# Shaping a nanobody against a PilZ domain-containing protein

A phenylalanine flanked by acidic residues sits in a loop of the target, a PilZ domain-containing protein from Thiotrichaceae, placing an oily ring amid negative charge. All complexes here are modelled, and their binding outcomes are predicted rather than measured.

Target: MENEYPPRPPRKELLFYLNILDEKTHEPLGHLVNLSNEGMMIIITDKLSAFQKGQVKNVSLQLPDFDEFTKKFINLQVEIRWMKPDINPTLYRIGCYFVEINSDDLPIIKQVQDVLGF

Starting nanobody: QVQLVESGGGLVQAGGSLRLSCAASGSIFNVVLMGWYRQAPGKQRELVATISARGKTIYADSVKGRFTISRDNAKNTVYLQMNSLKPEDTAVYYCRHARLYLGGKIEYWGQGTQVTVSS

Numbering is sequential along each chain, not by antibody convention. The binder initially covers that ring, Phe66, its acidic neighbours and nearby helices. Each step is compared with the reference, the best design so far.

## Step 1: N30F+I106M

Problem: What follows from phenylalanine in CDR1 and methionine in CDR3?

Solution: The variant ranks lower and is dropped. Neither Asn30 nor Ile106 of the binder touches the target steadily, and the variant has no reliable placement, so contacts leave the loss unexplained.

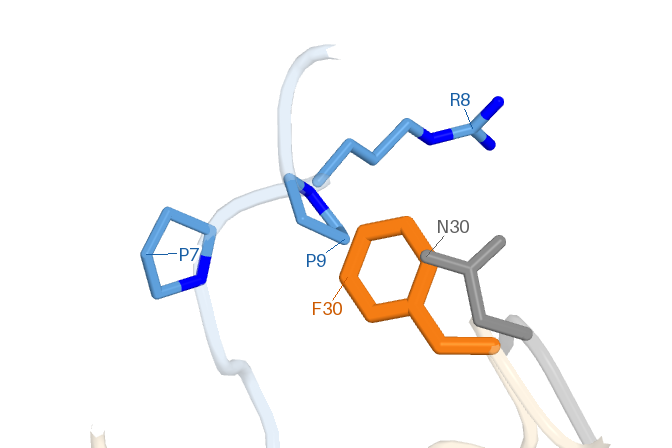
N30F near target Pro7, Arg8 and Pro9, with the old side chain gray, the new orange and the target's residues blue. These views use one predicted model apiece and draw its polar contacts as dashes; some don't hold up in repeat predictions, and the text doesn't count them.

## Step 2: S52Y+A98W

Problem: How do aromatics fare in place of small CDR2 and CDR3 residues?

Solution: The predicted effect is negative, so the reference stays. Binder Ser52 hydrogen-bonds to target Asp114, and binder Ala98 lies against target Phe66. The variant's pose is uncertain; either ring might crowd the interface.

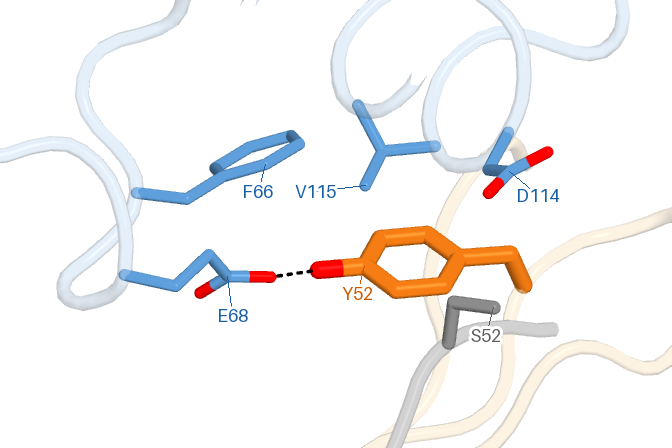
S52Y with target Phe66, Glu68, Asp114 and Val115.

## Step 3: L100G

Problem: What happens when this CDR3 leucine loses its side chain?

Solution: The substitution is expected to hurt and is discarded. Binder Leu100 nestles against target Leu14, Tyr17 and Phe66. Glycine yields no dependable pose, probably because it gives up that hydrophobic packing and loosens the loop.

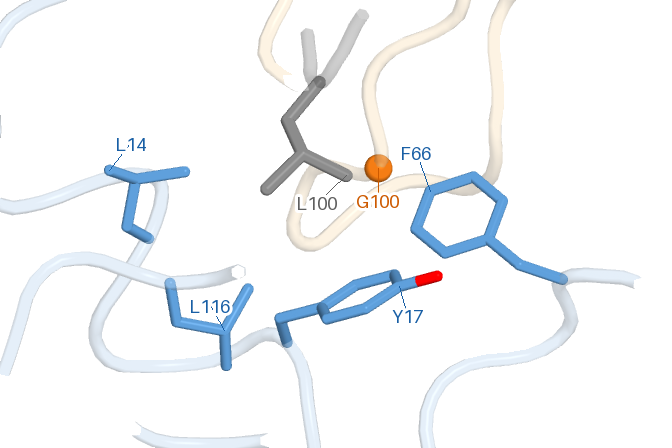
L100G with target Leu14, Tyr17, Phe66 and Leu116.

## Step 4: F29W+V32Y

Problem: What does enlarging two CDR1 side chains do?

Solution: The design ranks far lower and is set aside. Binder Phe29 only grazes target Pro9, whereas binder Val32 fits against target Phe66 and Val115. The variant cannot be placed reliably. Tyrosine may overfill valine's space, though tryptophan could also be responsible.

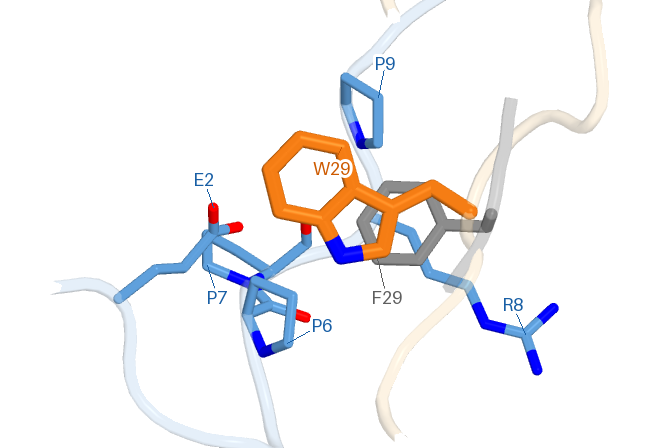
F29W near target Glu2 and Pro6 through Pro9.

## Step 5: A53S

Problem: Does adding a hydroxyl in CDR2 matter?

Solution: The predicted effect is positive, and A53S enters the reference. Neither alanine nor serine keeps a steady target contact, so the interface offers no explanation. Serine may simply suit this loop better.

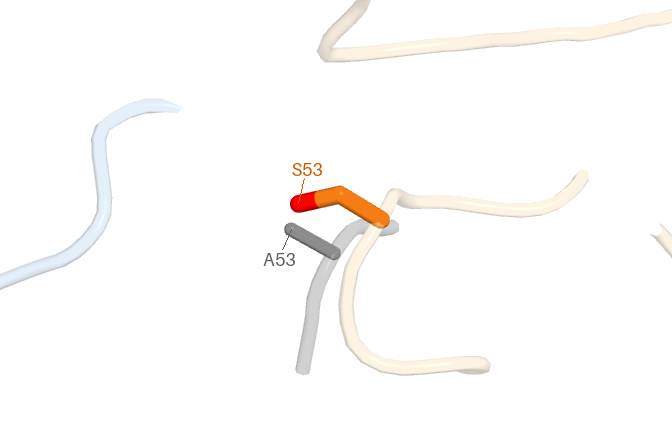
A53S, with no target residue close enough to draw.

## Step 6: A98W

Problem: How does this CDR3 tryptophan fare on its own?

Solution: It ranks far lower and is rejected. Binder Ala98 rests on target Phe66, while tryptophan leaves the pose unresolved. Separated from S52Y, the substitution suggests there is little room beside the target's ring.

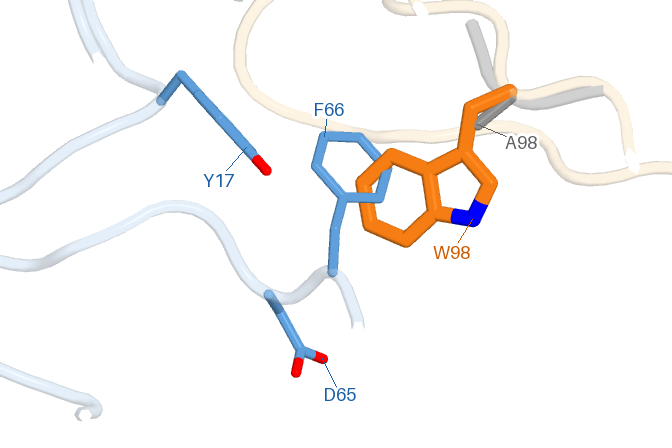
A98W with target Tyr17, Asp65 and Phe66.

## Step 7: F29Y+N30G

Problem: What comes of adjacent tyrosine and glycine in CDR1?

Solution: The pair is expected to hurt greatly, and the reference stands. Binder Phe29 brushes target Tyr5, and binder Asn30 brushes target Arg8 and Pro9. Such faint contacts hardly explain the result. The variant lacks a trustworthy pose, perhaps because the loop changes shape.

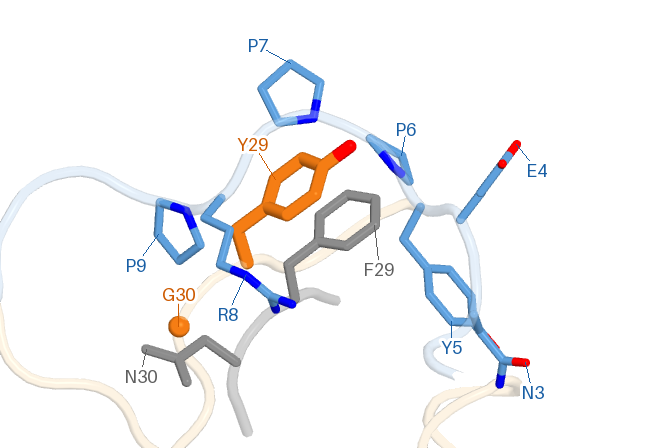
F29Y+N30G beside target Asn3 through Pro9.

## Step 8: Y101A+G103P

Problem: What if CDR3 loses an aromatic ring and gains a proline?

Solution: The predicted effect is about neutral, and neither is kept. Binder position 101 has no steady contact either way. Binder Gly103 skims target Glu13, Phe16 and Tyr17; proline, in a shifted pose, skims only Tyr17. Little packing seems to be at stake.

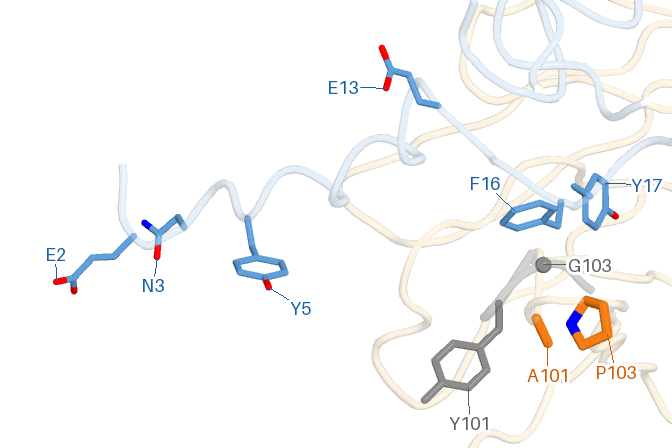
Y101A+G103P with target residues including Glu13, Phe16 and Tyr17.

## Step 9: K105R

Problem: What does exchanging one positive CDR3 residue for another do?

Solution: The predicted effect is strongly negative, so lysine stays. Binder Lys105 forms a salt bridge with target Asp65, hydrogen-bonds to its backbone and leans on both Asp65 and Phe66. Arginine gives no reliable pose; its broad, flat tip presumably fits this arrangement poorly despite the matching charge.

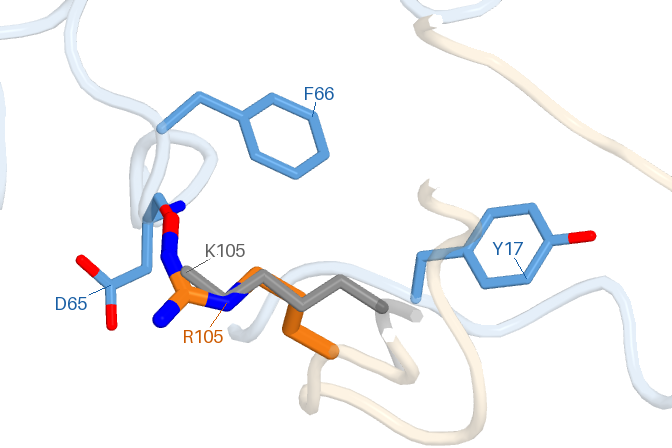
K105R with target Tyr17, Asp65 and Phe66.

## Step 10: S52T

Problem: How does an extra methyl group in CDR2 fare?

Solution: The variant ranks higher and becomes the reference. Serine's hydrogen bond to target Asp114 gives way to threonine packing against target Val115. The pose shifts, and binder framework Leu47 meets target Glu68. The added packing plausibly outweighs the lost bond.

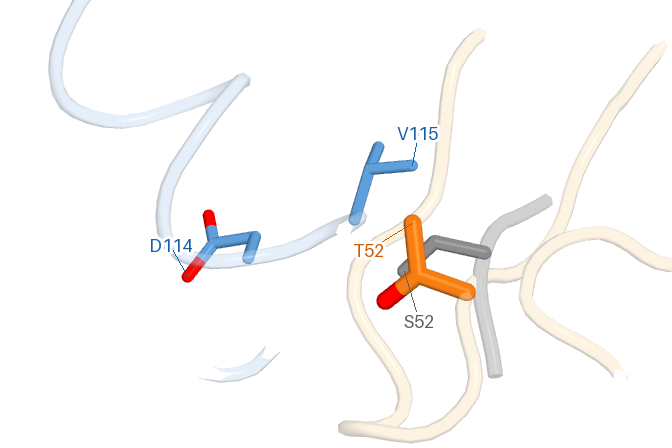
S52T with target Asp114 and Val115.

## Step 11: L102I+K105Y

Problem: What follows from isoleucine and tyrosine in CDR3?

Solution: They are expected to hurt badly and are dropped. Binder Leu102 lies against target Glu13, and binder Lys105 pairs with target Asp65; the variant's placement is uncertain. Losing lysine's fit is a likely cause, given K105R, but L102I may contribute.

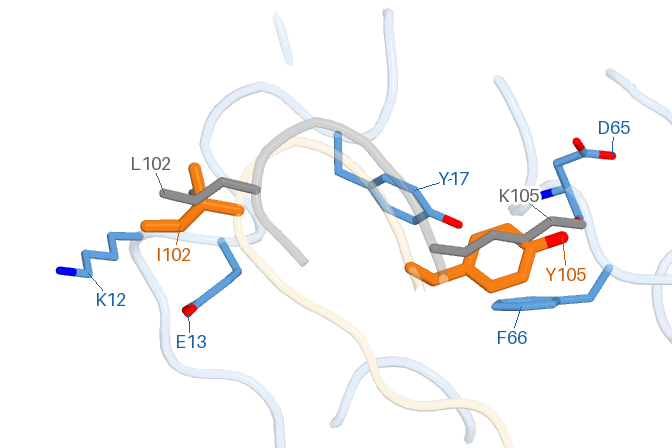
L102I+K105Y with target Lys12, Glu13, Tyr17, Asp65 and Phe66.

## Step 12: K56S+Y101A

Problem: What does shortening side chains in CDR2 and CDR3 do?

Solution: It is expected to help, and both substitutions carry forward. Binder Lys56 only packs against target Asp114, while serine also hydrogen-bonds to it. Binder position 101 grazes target Glu13 before and after. Elsewhere, binder Arg54 gains packing with target Asp114, and binder Leu100 with target Leu116. Neither substitution can take sole credit.

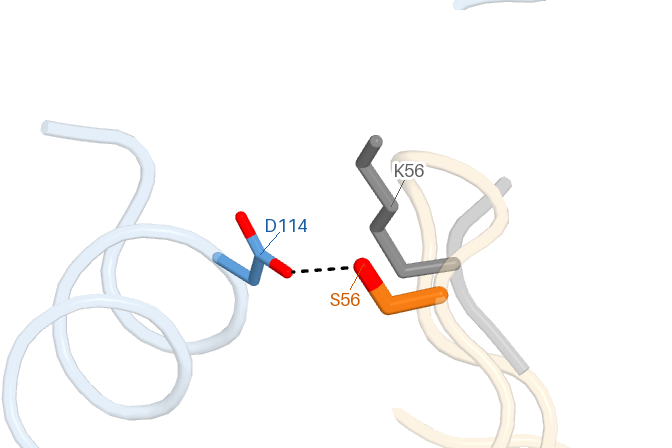
K56S with target Asp114.

## Step 13: I58V+L102F

Problem: How does a smaller CDR2 residue combine with a larger CDR3 one?

Solution: The combination ranks lower and is discarded. Binder Ile58 presses on target Glu68 and Gln111, whereas valine scarcely reaches Gln111. Phenylalanine, like leucine, only brushes target Lys12 and Glu13. Binder Arg54 also loses its packing against target Asp114. Thinner CDR2 contact may explain the drop, although the substitutions are not separated.

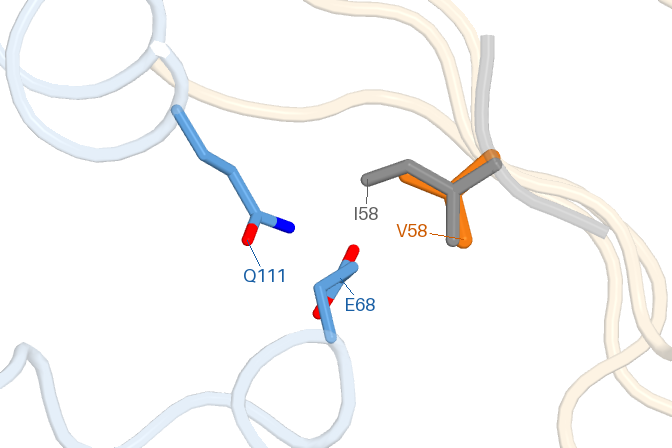
I58V with target Glu68 and Gln111.

## Step 14: S56G

Problem: What happens when this CDR2 serine becomes glycine?

Solution: The design ranks about level, and serine remains. Glycine loses the hydrogen bond and packing with target Asp114, keeping only a glancing contact. That bond therefore seems dispensable, and is a doubtful explanation for step 12's gain.

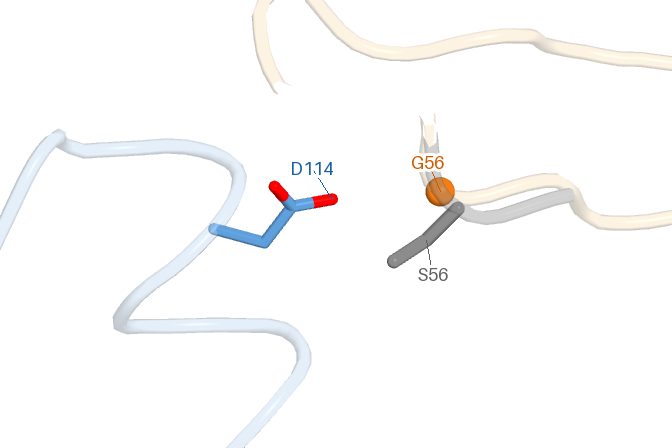
S56G with target Asp114.

## Step 15: F29A

Problem: What does removing this CDR1 ring do?

Solution: The predicted effect is roughly neutral, leaving the reference unchanged. Binder Phe29 just grazes target Pro7; alanine has no steady contact, and the pose shifts. The ring appears to contribute little in this design.

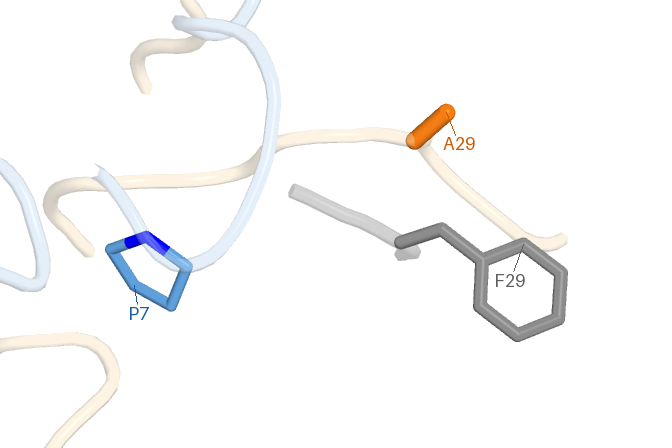
F29A with target Pro7.

## Step 16: V32I+G55D

Problem: What comes of isoleucine in CDR1 and aspartate in CDR2?

Solution: The predicted effect is positive, and both are kept. Binder Val32 contacts target Pro9 and Val115, while isoleucine contacts Pro9 and Phe66. Binder position 55 has no steady contact either way. As the pose shifts, binder Ile28 settles against target Asn3, Glu4 and Tyr5, while binder Leu33 and Leu100 lose packing with target Glu68 and Leu116, respectively. A better CDR1 fit is plausible, but neither substitution is tested alone.

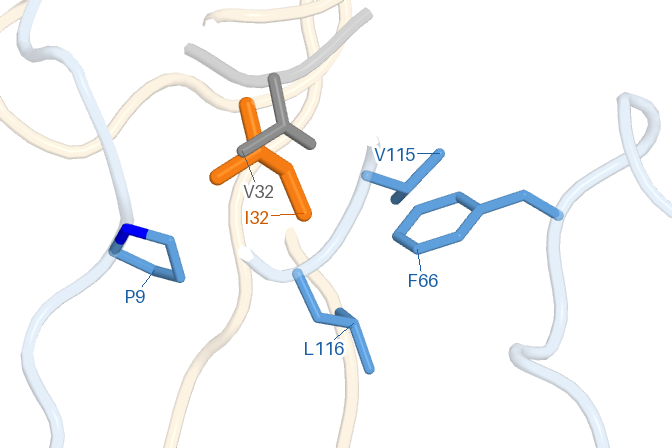
V32I with target Pro9, Phe66, Val115 and Leu116.

## The resulting design

The best design carries V32I+S52T+A53S+G55D+K56S+Y101A. It ranks far higher than the start, and its interface is predicted with confidence.

Final nanobody: QVQLVESGGGLVQAGGSLRLSCAASGSIFNVILMGWYRQAPGKQRELVATITSRDSTIYADSVKGRFTISRDNAKNTVYLQMNSLKPEDTAVYYCRHARLALGGKIEYWGQGTQVTVSS

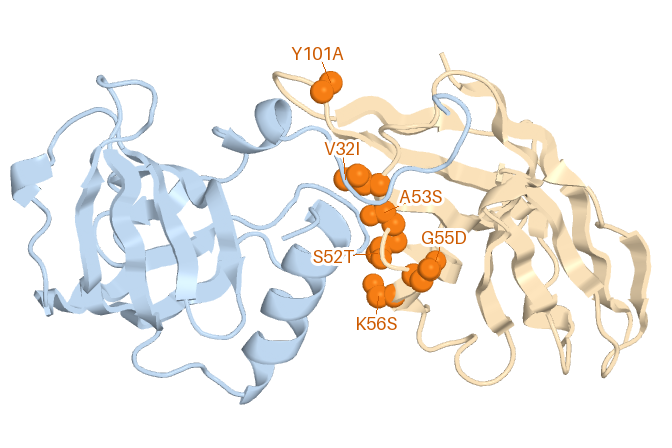
The final complex, with the target pale blue, the binder pale orange and side chains that differ from the start as orange spheres.

## What this target wants

The predictions favor a close, nonpolar surround for target Phe66, supplied by binder Ile32, Leu33, Ala98 and Leu100. Position 98 does best small, while position 100 benefits from leucine's reach toward target Leu14 and Tyr17.

The neighbouring acids take polar partners: binder Lys105 for target Asp65, binder Tyr37 for target Asp67, and binder Thr50 and Arg96 for target Glu68. Only the lysine is varied here, and charge alone does not replace it.

Along the target helix from Gln111 to Val115, the favored design uses compact Thr52 and Ser56 and retains Ile58, with glycine also tolerated at 56. In the final model, binder Ile28, His97 and nearby framework residues also gather around target Tyr5, though the value of those contacts is untested.

The predictions disfavor tryptophan at binder position 98, glycine at 100 and the tested replacements of Lys105. They also advise caution with new aromatics in CDR1, tried only alongside other substitutions. The predicted gains come from modest changes around the core contacts and from trimming long side chains at the edge.